# A nanobody against a Klebsiella pneumoniae glycosyltransferase

The nanobody covered the end of a helix, a short loop and the following strand on its target, a family 2 glycosyltransferase from Klebsiella pneumoniae. Every structure here, and every gain, loss or tie, was computed rather than measured.

Target sequence: MSDKRPLLSIIIPVFNNELYIKQTLTSVFEQIDNDVEVIIVNDGSTDNSAALIQKAIDEYQGTGDLHLLASKMLAYP

Starting nanobody: QVQLVESGGGLVQAGGSLRLSCGASGTSFSPDKMGWYRQASGKQRELVASISIGGSTDYADSVKGRFTISRDNAKNTVYLQMNSLKPEDTAVYYCKATLQRGTRIRFYWGQGTQVTVSS

In silico complex, binder last:
């Protein structure tokens, strides 16, 4: 009862998207409510995407949980 | 259940100082980030300052040089030293804590403390 389960999960894959990722996340965060969780997958970005993702997370003012998954730069056949 | 309790708000003359405190209870580990937001009447809530568990800080431009955020990880407590206060700093100040366990990031908010700066 004390733990909310989301009605919807939004998955946002990110790879080398430093030009747009901050505004993308900000827009998503402004449109969701506490029944929506956001799952951000940083798939081994080598640009400023990771820092910009973190900045958007820091600015998030909603109540739903966020998830941040960071994959290693492994072989990607 | 994580709870945040703010203290230190009040009425102060312009040019004065206040120190806000916020303690996090109900967790056995330090929050990954703690910070302060404020909301003036009729305006949107805005970030004032944040500090990571490692000590990295971020400040709104409007408070740089006047406000200093710090934390005591042993007490799970964050502080905001507010110097050279101006009437436009008048707002309800909210504490926020960010807890990350694995990939999940949860956010907790305090109830707010009023800061009023008179001219």
């Amino acid at each position: 009862m004390s733990d909310k389960r989301p009605l919807l999960s939004i998955i946002i894959p990110v790879f080398n998207n430093e030009l747009y990722i901050k505004q993308t996340l900000t827009s998503v965060f402004e449109q969701i409510d506490n029944d929506v969780e956001v799952i951000i997958v940083n798939d081994g970005s080598t640009d400023n995407s990771a820092a910009l993702i973190q900045k958007a997370i820091d600015e998030y003012q909603g109540t739903g949980d966020l998830h941040l998954l960071a994959s290693k730069m492994l072989a990607y056949p | 259940q994580v709870q945040l309790v703010e203290s230190g708000g009040g009425l102060v003359q312009a040019g004065g100082s206040l120190r806000l405190s916020c303690g996090a209870s109900g967790t056995s580990f330090s929050p990954d980030k703690m910070g302060w937001y404020r909301q003036a009447s009729g305006k949107q809530r805005e970030l004032v300052a944040s500090i990571s568990i490692g000590g990295s800080t971020d400040y709104a431009d409007s408070v740089k040089g006047r406000f200093t955020i710090s934390r005591d990880n042993a007490k799970n407590t964050v502080y905001l030293q507010m110097n050279s206060l101006k009437p436009e700093d008048t707002a309800v100040y909210y504490c926020k804590a960010t807890l990350q366990r694995g990939t999940r990031i949860r956010f907790y908010w305090g109830q707010g403390t009023q800061v009023t700066v008179s001219s």

Residues are numbered sequentially along each chain, not by an antibody scheme. The target's helix supplied Gln54 to Glu59, its loop Tyr60 and Gln61, and its strand Asp65 to Leu69. The binder's CDR3 paired with that strand, while framework residues met the loop. Both chains had an Asp58. Each design was built on the baseline, the best design up to that point.

## 1. Q100Y and T103S

Q100Y and T103S, both in CDR3, were predicted to stabilize the complex. Gln100 had made no steady contact, whereas tyrosine hydrogen-bonded to the target's Gln54. Ser103 kept threonine's backbone hydrogen bond to target Leu68 and its packing against Leu69, but lost the packing against Leu68. The new tyrosine bond was the likelier benefit, though neither mutation was tested alone. Both entered the baseline.

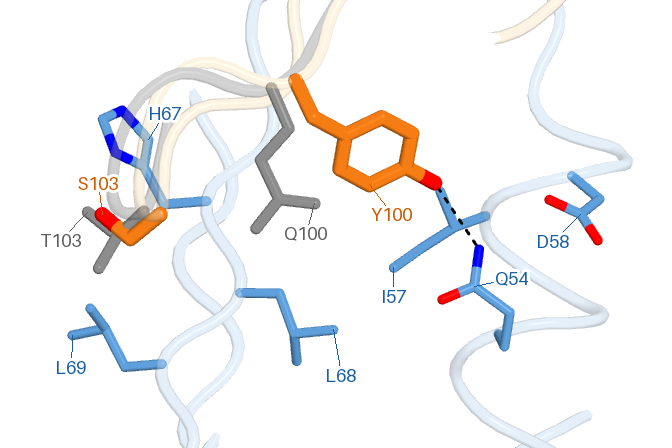
Q100Y and T103S near target Gln54, Leu68 and Leu69, with old side chains gray, new ones orange and target residues blue. Dashes in these pictures mark polar contacts in a single prediction; the discussion ignores those that don't recur across predictions.

## 2. S56T and Y100R

With S56T and Y100R, predicted affinity was about the same. Position 56 in CDR2 had no steady contact either way. Arg100 only grazed the target's Gln54 and Leu68, so tyrosine's hydrogen bond appeared dispensable here. The baseline stood.

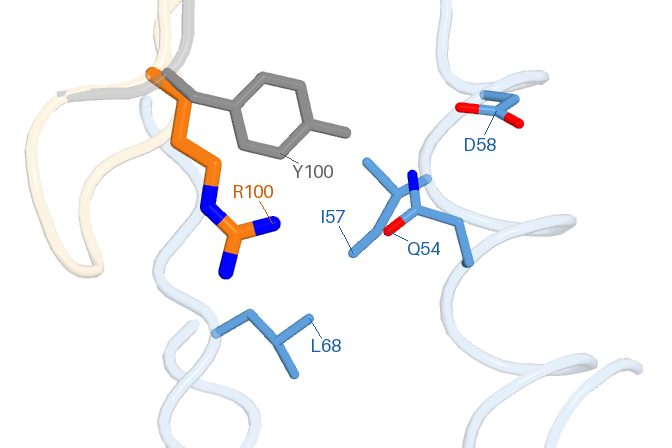
Y100R beside target Gln54 and Leu68.

## 3. K96R

K96R, at the base of CDR3, was expected to enhance affinity. Lysine had hydrogen-bonded to the backbone of target Tyr60; arginine reached the backbones of Ile57 and Asp58 as well. A helix end exposes carbonyl oxygens, which probably suited arginine's broad, positive array of hydrogen-bond donors. Elsewhere, the binder's Asp58 gained a salt bridge to target Lys55 but neared the like-charged target Asp58, and binder Tyr37 lost its packing against Gln61. Arg96 was carried forward.

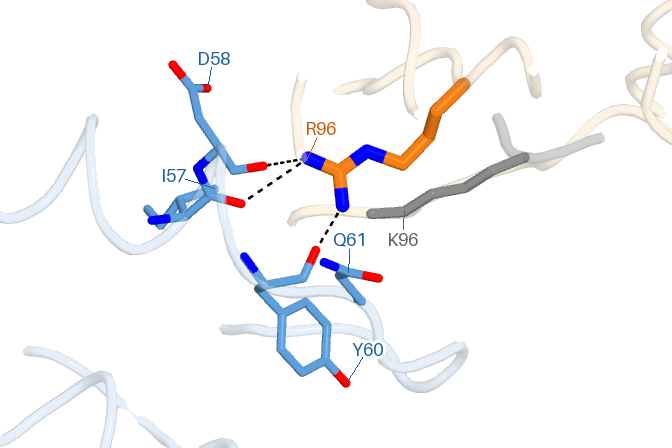
K96R with target Ile57, Asp58 and Tyr60.

## 4. S50L and R96V

S50L with R96V came out far behind in the prediction, and the complex could not be modelled reliably. Valine cannot replace arginine's side-chain hydrogen bonds, and leucine added bulk in CDR2 where Ser50 had just brushed the target's Asp58. Either could have been responsible.

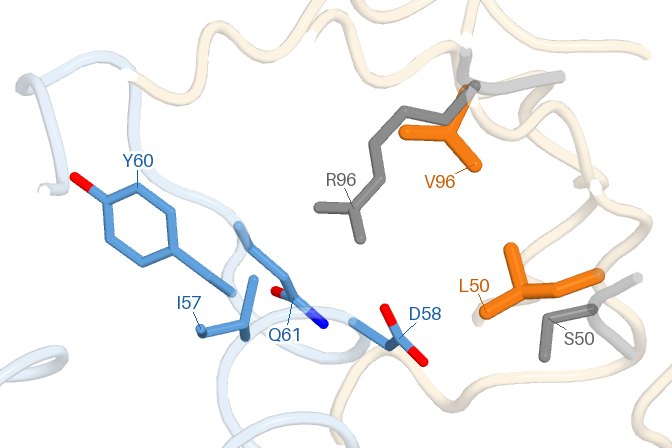
R96V and S50L near target Ile57, Asp58 and Tyr60.

## 5. S103R

Predicted affinity was lower with S103R. Arginine retained both the backbone bond to target Leu68 and the packing against Leu69, so the contacts did not explain the loss. A long, charged side chain may fit poorly beside these leucines.

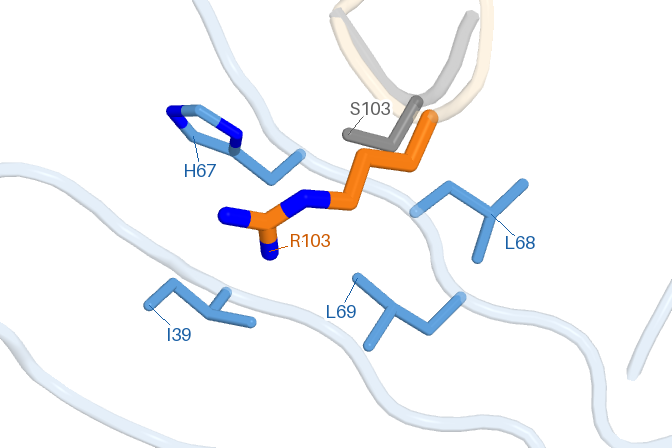
S103R beside target His67, Leu68 and Leu69.

## 6. R96K and Y100E

R96K and Y100E together were predicted to destabilize the complex greatly. Lys96 fell back to bonding only the backbone of target Tyr60, undoing the gain of design 3. Glu100 lost the hydrogen bond to target Gln54 and may also have disliked the acidic helix nearby. The two Asp58 residues were no longer close, but that did not compensate.

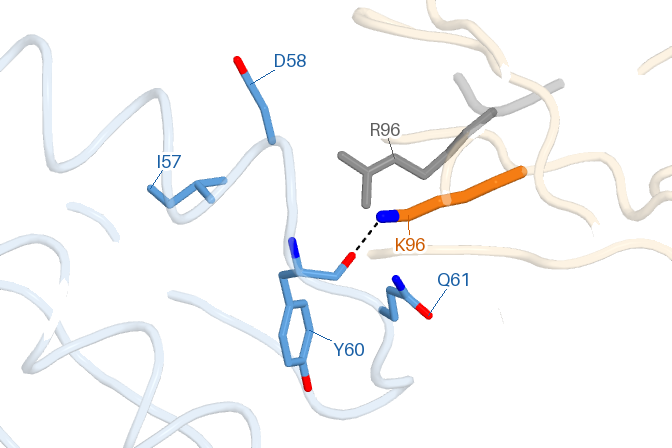
R96K with target Ile57, Asp58 and Tyr60.

## 7. S50G and R104K

S50G and R104K left predicted affinity essentially unchanged. Glycine gave up a marginal contact with the target's Asp58, while Lys104 preserved arginine's salt bridge to target Asp65 and its packing against Asp65 and His67. Binder Ser103 gained a hydrogen bond to His67, and binder Arg106 lost its contacts with Asp65. Either positive side chain seemed adequate at 104, and the baseline was retained.

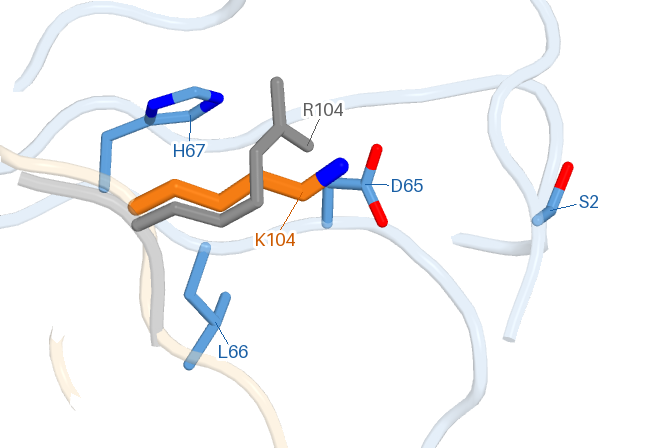
R104K beside target Asp65 and His67.

## 8. S50Y and F107Q

The pairing of S50Y and F107Q was expected to reduce affinity sharply. No dependable binding geometry emerged. Phe107 in CDR3 had rested against the target's Ile57, Tyr60 and Leu66, a hydrophobic patch presumably ill served by polar glutamine. Crowding by tyrosine at 50 was another possible cause.

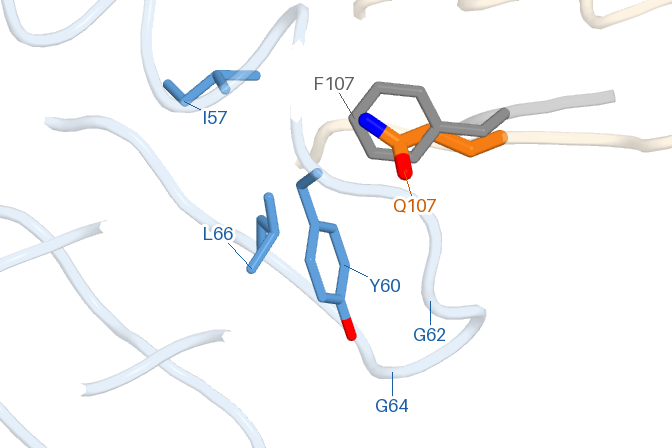
F107Q with target Ile57, Tyr60 and Leu66.

## 9. D32N and S103T

D32N with S103T came out level in the prediction and was not kept. Position 32 in CDR1 remained without a steady contact, and Thr103 met the target's Leu68 and Leu69 as serine had. This hinted that T103S had contributed little to design 1.

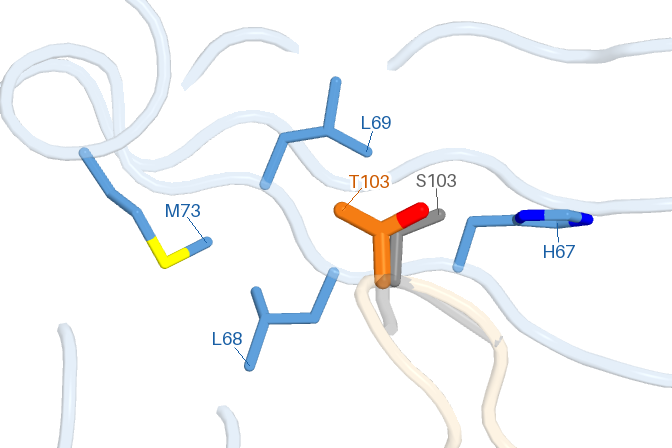
S103T near target Leu68 and Leu69.

## 10. R106D and F107L

Predicted affinity was far lower with R106D and F107L, and the binder's placement was uncertain. Arg106 had formed a salt bridge with target Asp65, which an aspartate would be expected to repel. Leucine kept position 107 hydrophobic but offered less surface than phenylalanine. The two effects could not be separated.

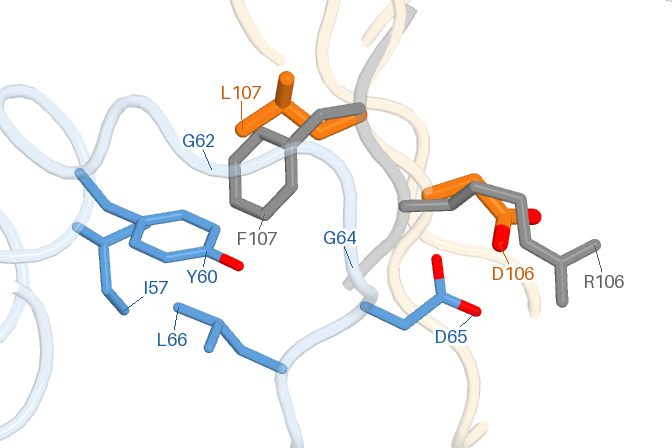
R106D and F107L laid onto the baseline's pose, near target Ile57, Tyr60, Asp65 and Leu66.

## 11. R104Y

R104Y was predicted to destabilize the complex. Tyrosine still lay against target His67 but lost the salt bridge and packing with Asp65. The bridge from binder Asp58 to target Lys55 also disappeared. Since lysine had been tolerated at 104, the missing positive charge was the likely cause.

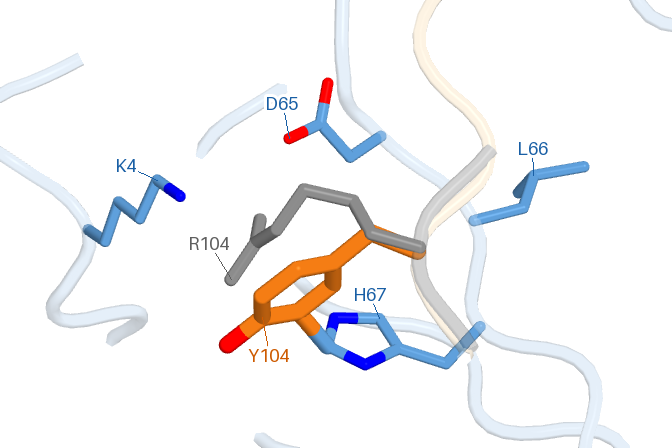
R104Y beside target Asp65 and His67.

## 12. S50K and Y100G

S50K plus Y100G fell far behind in the prediction, without a trustworthy model of the complex. Glycine removed the side chain that had reached target Gln54 and may have loosened CDR3. Lysine was another large replacement for Ser50; such replacements had fared badly each time, though always alongside a second mutation.

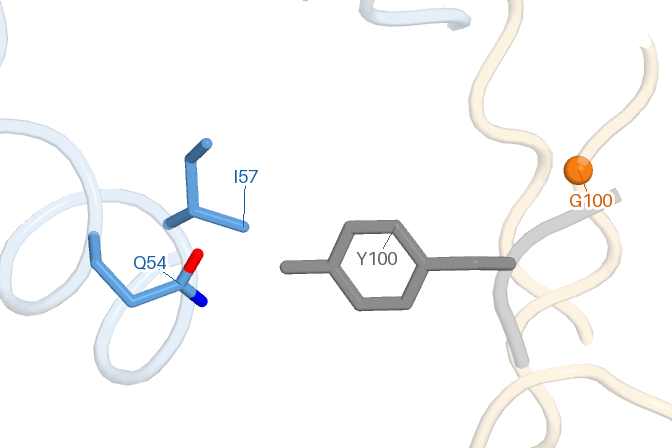
Y100G near target Gln54 and Ile57.

## 13. R96G and F107R

R96G and F107R were expected to reduce affinity severely. The model settled on no clear arrangement. Glycine removed the donors that had bonded to the target's helix end, and arginine put a charge where Phe107 had covered the hydrophobic patch. Both losses plausibly mattered.

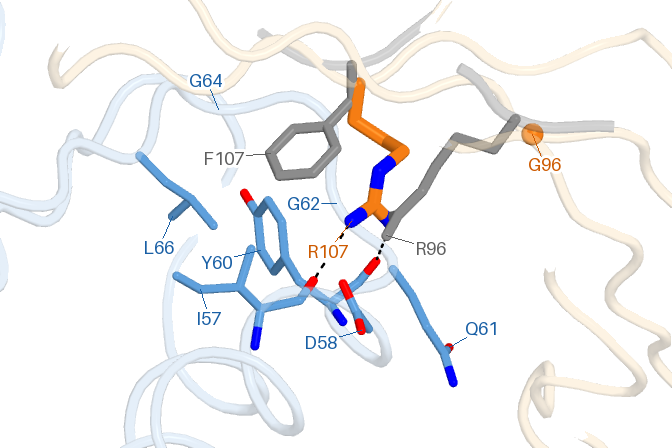
R96G and F107R with target Ile57, Asp58, Tyr60 and Leu66.

## 14. K33N and D58W

With K33N in CDR1 and D58W in CDR2, predicted affinity was higher. Asn33 replaced lysine's salt bridge to the target's Asp58 with a hydrogen bond. Trp58 traded a salt bridge to target Lys55 for packing against it, and removed the like-charge pairing with target Asp58.

The binder's Leu47 now touched target Asp58, Tyr100 leaned on Leu68, and Ser103 hydrogen-bonded to His67. Around target Asp65, Arg104 lost its packing and Arg106 both its packing and salt bridge. Closer packing may have outweighed the lost charge pairs, but neither mutation could be credited alone. Both joined the baseline.

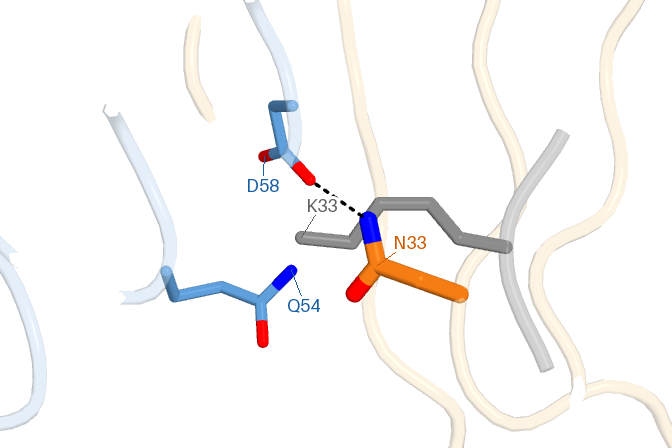
K33N beside target Gln54 and Asp58.

## 15. G54D

G54D had no appreciable effect on predicted affinity. Neither glycine nor aspartate at this CDR2 position made a steady target contact, and the baseline stayed.

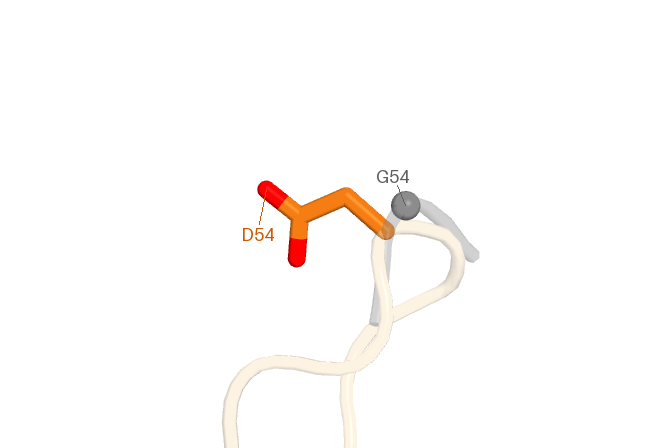
G54D, with no target residue close enough to be drawn.

## 16. W58D and I105L

W58D and I105L together tied with the baseline in the prediction. Binder Asp58 regained its salt bridge to target Lys55. Leu105 kept isoleucine's backbone bond to target Leu66 and its packing against Ile57, Leu66 and His67, and also reached Leu68. Binder Tyr37 again touched target Gln61. Either tryptophan was not essential or leucine offset its loss. Neither mutation was kept.

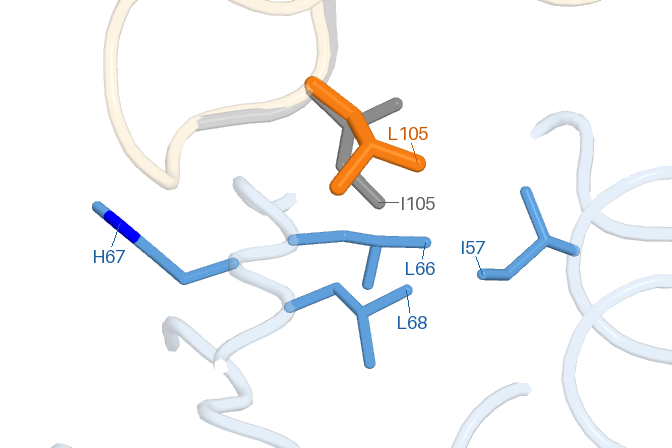
I105L among target Ile57, Leu66, His67 and Leu68.

## The resulting nanobody

Design 14 was the best overall, carrying K33N, D58W, K96R, Q100Y and T103S. Its predicted affinity was far higher than that of the start, and its interface was modelled with moderate confidence.

Final sequence: QVQLVESGGGLVQAGGSLRLSCGASGTSFSPDNMGWYRQASGKQRELVASISIGGSTWYADSVKGRFTISRDNAKNTVYLQMNSLKPEDTAVYYCRATLYRGSRIRFYWGQGTQVTVSS

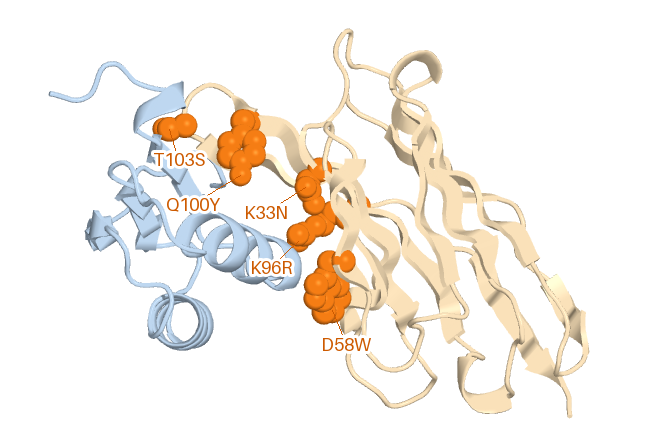
The final complex, with the target pale blue, the binder pale orange and side chains that differ from the start as orange spheres.

## What the predictions favored

The predictions favored arginine at binder position 96, bonding to the target backbone at the helix end; this was the only gain isolated to a single mutation. Along the target's strand, they favored backbone pairing through serine or threonine at 103 and isoleucine or leucine at 105, with arginine or lysine at 104 facing Asp65. Phe107 covered the target's Ile57, Tyr60 and Leu66, and every design replacing it fared far worse, though each carried another mutation.

On the target's helix, the favored combination put Tyr100 by Gln54, Asn33 and Ser50 in hydrogen bonds with Asp58, and Trp58 against Lys55. Arginine at 100 and aspartate at 58 were tolerated in paired changes. The binder's framework residues Arg45 and Trp109 held target Gln61 but were never varied.

The clearest things to avoid were arginine at 103, tyrosine at 104 and replacing Arg96. On the weaker evidence of paired mutations, the predictions also disfavored large side chains at 50, glutamate or glycine at 100, and aspartate at 106.